Sequence changes in a minibinder against an archaeal PadR-family protein

The target is the transcription regulator PadR N-terminal domain-containing protein from a Candidatus Bathyarchaeota archaeon: MPRPKGSLGETKLKILAIICFNERCNEHSYGYNVWLKLKEKFHCYMNDGGLRNVYHHLESLYRLGLIMKNGNVKVNGAPPRMTYVLTESGKALKDKYEKYLKLLM

The starting design is a 93-residue minibinder: MREELKRRLREFFREKGLLDLRDYPPEYADEVARWIVREMKEYFGDDYSFVEEIFSDEQLLNIFRNHVRNQKGGVLEILLAVVDGDIDALLNQ

The two are predicted to dock like this:
Amino acid sequence: MPRPKGSLGETKLKILAIICFNERCNEHSYGYNVWLKLKEKFHCYMNDGGLRNVYHHLESLYRLGLIMKNGNVKVNGAPPRMTYVLTESGKALKDKYEKYLKLLM
Amino acid sequence: MREELKRRLREFFREKGLLDLRDYPPEYADEVARWIVREMKEYFGDDYSFVEEIFSDEQLLNIFRNHVRNQKGGVLEILLAVVDGDIDALLNQ
Repeated sequence: MPRPKGSLGETKLKILAIICFNERCNEHSYGYNVWLKLKEKFHCYMNDGGLRNVYHHLESLYRLGLIMKNGNVKVNGAPPRMTYVLTESGKALKDKYEKYLKLLM
Repeated sequence: MREELKRRLREFFREKGLLDLRDYPPEYADEVARWIVREMKEYFGDDYSFVEEIFSDEQLLNIFRNHVRNQKGGVLEILLAVVDGDIDALLNQ
């Protein structure tokens, strides 16, 4: 049975791979460090304006039930940031984002 | 003059990971706003007076608080526009 349409674009799949990678490394995922990894590994010429799209993608992935909030974490003495992890539905999409996960390794 | 202030603002917001404040839960808006202003004062040191020529502390606190509370992006772009003399940028917040 094919999955319902709401097809994920390439950037959303890359974001799922980044969150998966961070979980495997015992690192938290929050919007800013997801953006840094996206820029570093996939979109090296993305300017600071591209960050807005990452938050839109994160909101979309959350609404789709593919990620969930995983509490707040303090980084470098700053106030706590919201963090994310994959849901079971997000993990089930591994075949779709595995190629990006391998590039992060 | 203005270009150097803008350059330092970009550097500060990038270094502190503040290019977008939507990482922060809305319930922390007051704490985040106060923290950012405190960090700006530390970063700029004596040169914070150049920031004060354009923004009062209260204006900065309101801008940051509203961006966190309302989960809005684009905080740096608003500040840079105001440095360039576009005070209408504040009205769109």

The site on the target combines a helical surface, bearing G31, Y32, W35, D48, L51, R52 and Y55, with a loop running from G77 through P79 and P80 into the strand at R81 and M82. The binder lays the loop between its first two helices across this site, while its second helix rests against target A78 and P79. All structures, and the effect of every swap, are computed predictions rather than measurements. Each mutant is compared with its parent, the best design up to that point.

1. R14L/G17K/L19V is predicted to bind far more weakly, and the starting design is kept. In the parent, binder R14 forms a salt bridge with target D48, the G17 backbone hydrogen-bonds to target R81, and L19 lies against target W35 and D48. The mutant cannot be placed reliably on the target. Lost charge pairing, a less flexible loop and reduced packing could each contribute.

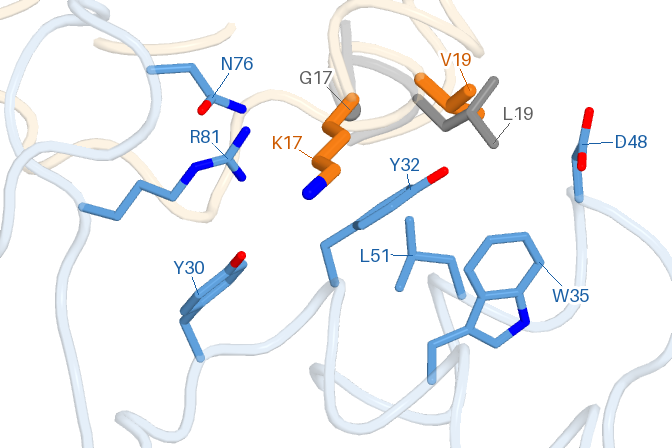
G17K/L19V near target Y32, W35, D48 and R81, with old side chains gray, new ones orange and target residues blue. Dashes in these pictures mark polar contacts in a single prediction; the discussion ignores those that don't recur across predictions.

2. Y24F increases predicted affinity and becomes the parent. In the binder loop, tyrosine contacts target P79, P80 and R81 and hydrogen-bonds to R81. Phenylalanine keeps the packing with P79 and R81, while binder K16 gains a backbone hydrogen bond to R81. The ring appears to be the useful part here, and the hydroxyl dispensable.

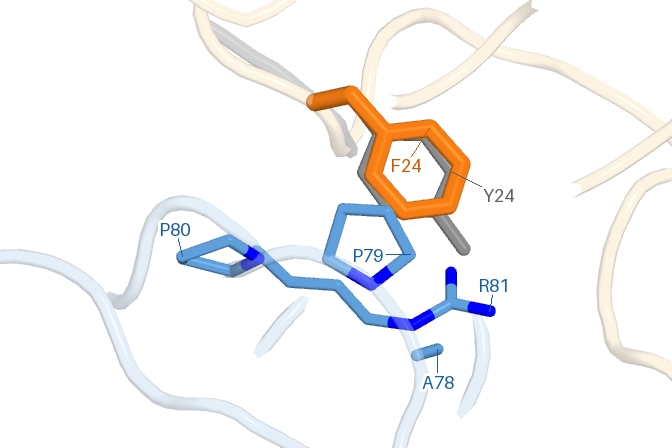
Y24F beside target A78, P79, P80 and R81.

3. D23W/E31W/E77W is predicted to be strongly deleterious. Binder D23 normally hydrogen-bonds to target Y55 and the backbone of G31 and Y32, and pairs with the charge of R81. Binder E31 touches target P79, and E77 forms a salt bridge with target R52. With three bulky rings replacing these acids, no dependable binding arrangement emerges. The closely surrounded position 23 is the likeliest cause, though it is not isolated here.

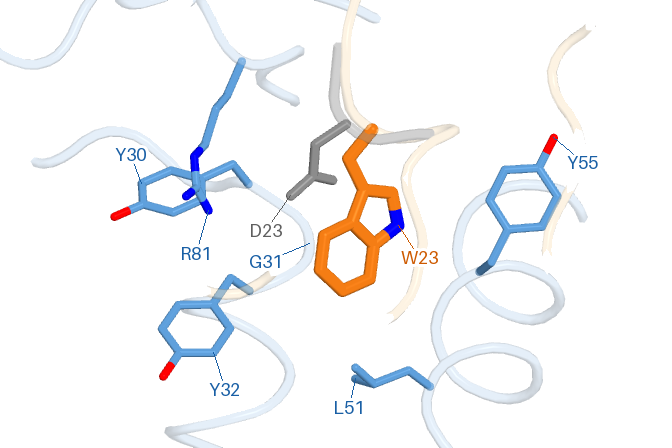
D23W among target G31, Y32, Y55 and R81.

4. With L19F, predicted affinity decreases sharply. Both leucine and phenylalanine reach from the binder loop to target W35, D48 and L51, but binder D23 loses its contact with target Y30. The contacts change little for so large an effect; the bigger, more rigid ring may displace the loop.

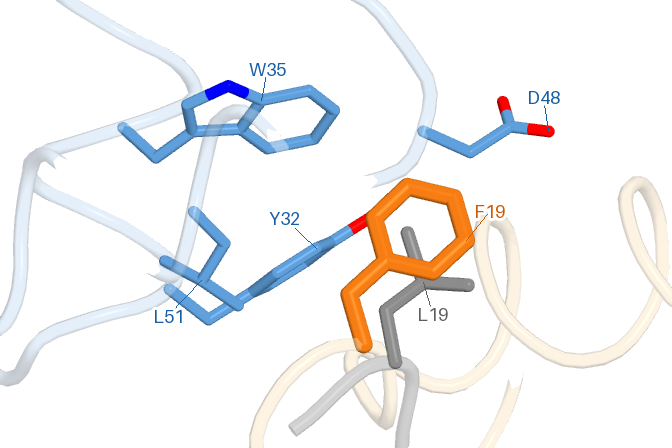
L19F next to target Y32, W35, D48 and L51.

5. P25E/E31N is predicted to be neutral and is not carried forward. At binder position 25, glutamate keeps proline's contact with target M82, gives up R81 and hydrogen-bonds to N72. Binder N31 only grazes target P79, but F24 now reaches target P80, and binder W35 hydrogen-bonds to the target G77 backbone. These gains and losses may cancel.

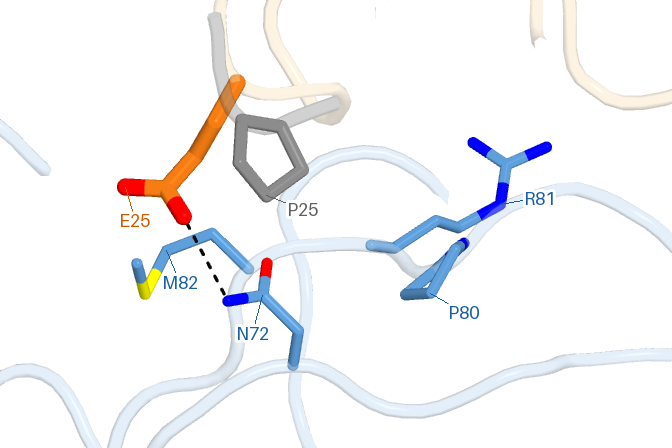
P25E with target N72, P80, R81 and M82.

6. F24R is predicted to bind much more weakly. The parent's ring lies against target P79 and R81, whereas the mutant has no well-defined placement. Arginine removes an aromatic face suited to proline and would bring positive charge near target R81, either of which could account for the loss.

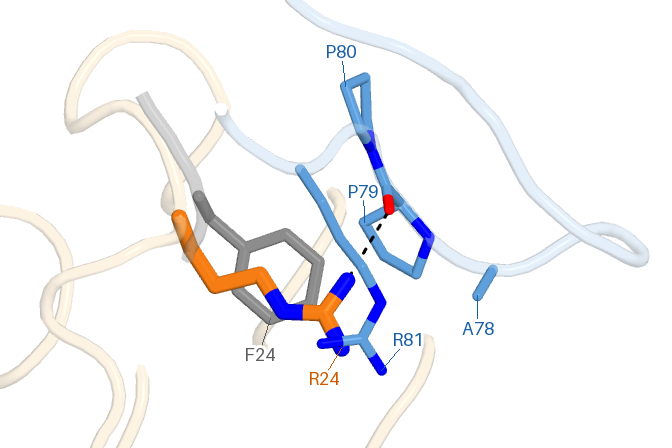
F24R beside target P79, P80 and R81.

7. L19F/R22K/E31N greatly decreases predicted affinity. In the parent, these binder positions meet target W35, D48 and L51 (position 19), Y55 (position 22) and P79 (position 31). The mutant's contacts are too uncertain to interpret. L19F is already strongly unfavorable alone and may be sufficient, so little can be concluded about lysine at 22.

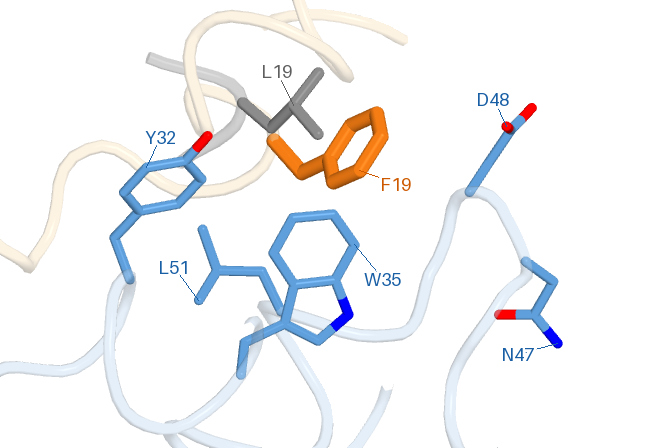
L19F near target W35, N47, D48 and L51.

8. D23A alone is predicted to be strongly deleterious. Alanine lacks the carboxylate that links the binder loop to target G31, Y32, Y55 and R81, and no credible complex is obtained. Since this swap adds no bulk, the result suggests that aspartate's polar network itself anchors the loop.

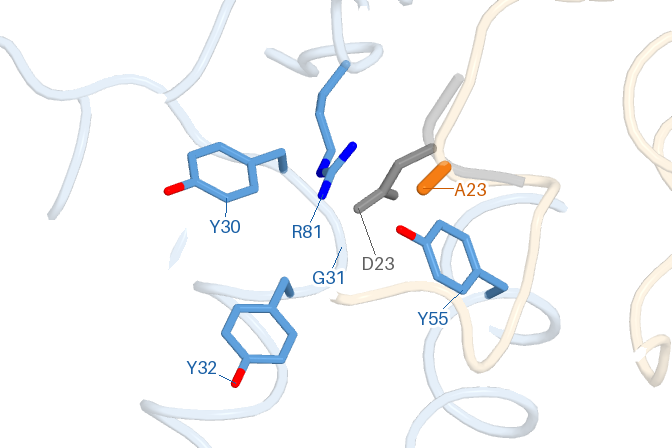
D23A among target Y30, G31, Y32, Y55 and R81.

9. Predicted affinity falls steeply for R22K/D23Y/W35I. In the parent, binder R22 leans on target Y55, D23 holds its polar network, and binder W35 covers target A78 and P79. The mutant finds no reliable position. Removing the carboxylate could explain this by itself, leaving the cost of the other swaps unknown.

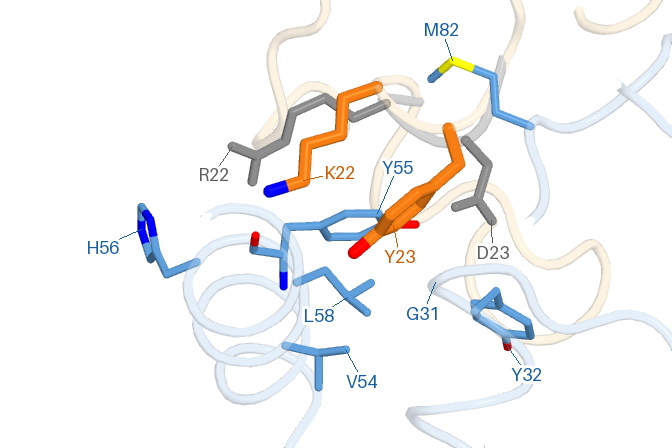
D23Y/R22K superimposed on the parent's pose, with target G31, Y32, Y55 and M82.

10. L19I/D23E is predicted to bind far more weakly, although both swaps are conservative. Binder I19 retains target D48 but loses W35 and L51. Binder E23 keeps the salt bridge to target R81 and the bonds to the Y32 and M82 backbone, yet loses the hydrogen bonds to G31 and Y55. Side-chain branching, length or both seem to matter even when chemical character is preserved.

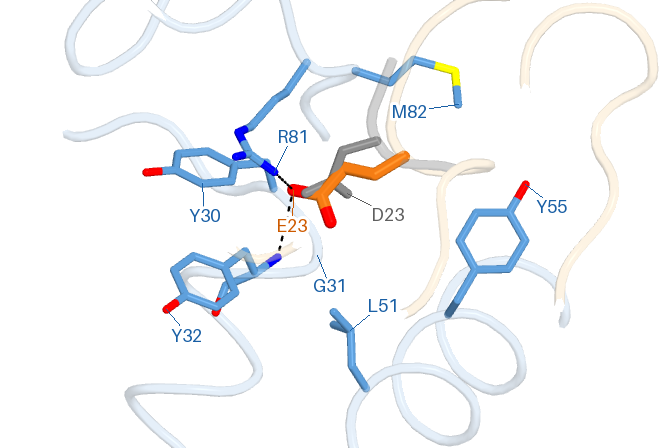
D23E with target G31, Y32, Y55, R81 and M82.

11. W35G/Q71M causes a large decrease in predicted affinity. The parent's W35 covers target A78 and P79, while its Q71 only brushes target M82; how the mutant would sit is unresolved. Glycine removes the whole indole and tends to destabilize helices, making the swap in the second helix the more plausible cause, although neither is tested alone.

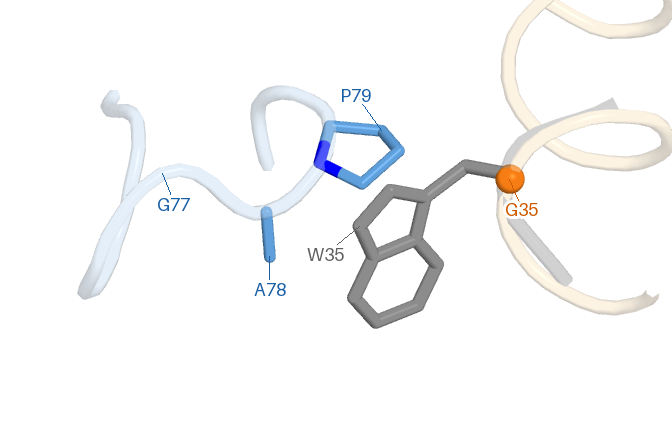
W35G opposite target G77, A78 and P79.

12. R22H/D23S/F24L is predicted to be highly deleterious. These consecutive binder residues normally engage target Y55, the G31 and Y32 backbone, P79 and R81, and the altered loop yields no trustworthy complex. Serine can hydrogen-bond but lacks aspartate's charge and reach. That probably contributes, as may the loss of the ring at 24.

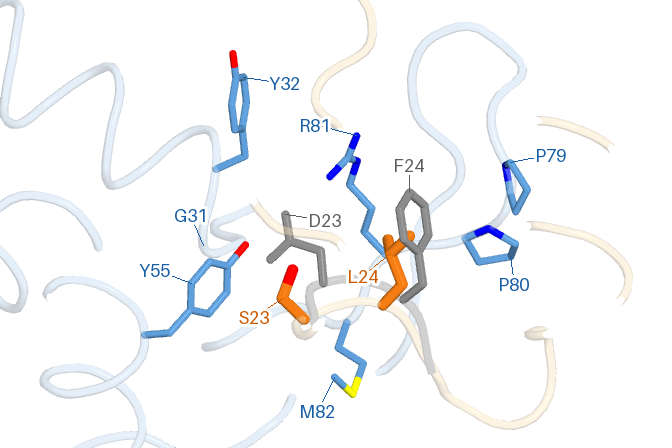
D23S/F24L superimposed on the parent's pose, with target Y32, Y55, P79 and R81.

13. Q71R/G73S is predicted to bind more tightly, and both swaps join Y24F in the parent. Binder R71, like the glutamine before it, only skims target M82, while S73 makes a marginal new contact with target R52. Elsewhere, binder W35 gains a hydrogen bond to the target G77 backbone. The benefit may come from a shift in how the binder sits, but that bond also appears in the neutral P25E/E31N mutant and is no guarantee of improvement.

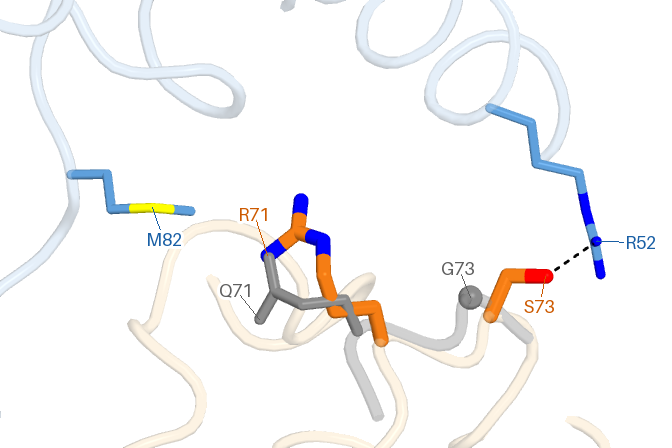
Q71R/G73S near target R52 and M82.

14. For G17S/Y28F/E31R, predicted affinity decreases greatly. Binder S17 keeps its backbone bond to target R81 and adds contact with Y32, F28 still meets target P80, and S73 settles against target R52. However, binder K16 loses its backbone bond to R81, and R31, though still on target P79, brings positive charge close to target K74. Repulsion or a disturbed turn at 17 may outweigh the added packing.

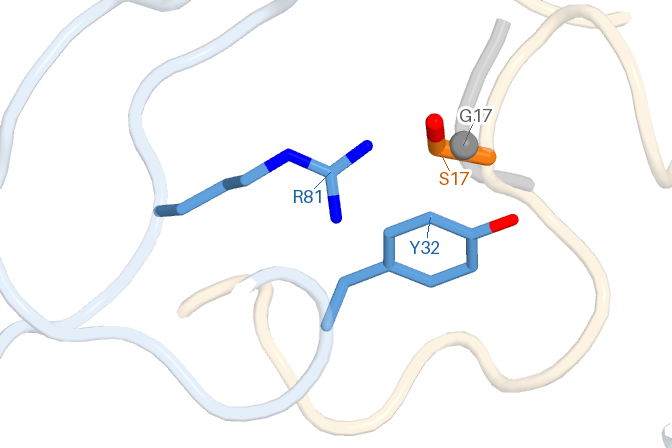
G17S beside target Y32 and R81.

15. R2K/Y28V is predicted to bind more weakly, so the parent stands. Binder position 2 makes no persistent target contact with either side chain. V28 still touches target P80, but binder W35 loses its hydrogen bond to target G77. The larger tyrosine may help position the adjoining helix, although an effect of R2K cannot be excluded.

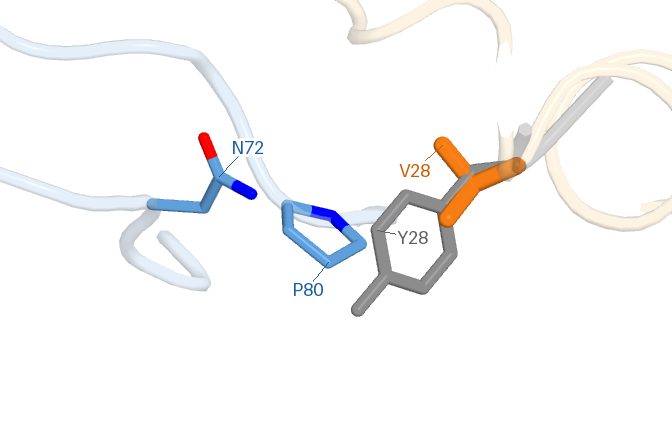
Y28V near target N72 and P80.

16. M1S/D46S/L80F is predicted to be beneficial and is carried forward. These binder positions, at the amino terminus and in the third and fifth helices, have no lasting target contact before or after the swaps. Binder R10 nevertheless gains a salt bridge with target D48. An indirect adjustment of the helices is possible, but the contacts do not reveal which swap is responsible.

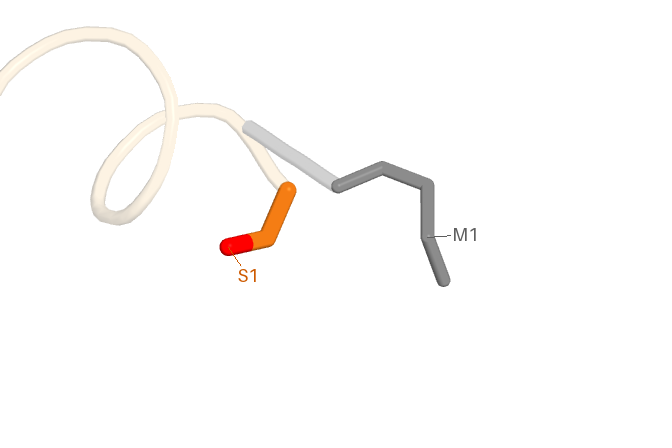
M1S in the binder, with no target residue near enough to be shown.

The best design overall, M1S/Y24F/D46S/Q71R/G73S/L80F, is predicted to bind far more tightly than the start, with a confidently modelled interface: SREELKRRLREFFREKGLLDLRDFPPEYADEVARWIVREMKEYFGSDYSFVEEIFSDEQLLNIFRNHVRNRKSGVLEILFAVVDGDIDALLNQ

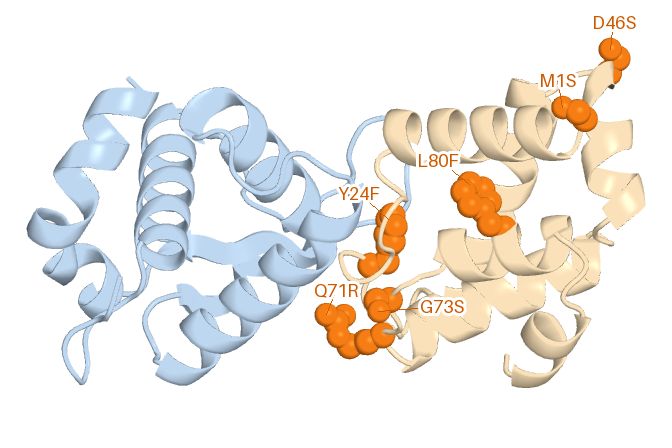
The final complex, with the target pale blue, the binder pale orange and side chains that differ from the start as orange spheres.

Against this target, the predictions favor a closely fitted binder loop centered on aspartate at 23, whose short, charged side chain reaches target G31, Y32, Y55 and R81 together. They favor leucine at 19 against target W35 and D48, and phenylalanine at 24 against target P79 and R81. On evidence from combined swaps only, they also favor keeping binder G17, along with the aromatic Y28 and W35 along the target's proline-bearing loop. Complementary charges flank this core, with binder R10 and R14 facing target D48 and binder E77 facing target R52.

The changes to avoid are removing the carboxylate at 23, placing phenylalanine at 19 and putting arginine at 24. Less certainly, the predictions also disfavor a longer acid at 23, beta-branched residues at 19 and positive charge at 31 near target K74. With the central loop preserved, further predicted affinity comes from swaps at the rim of the interface and beyond it.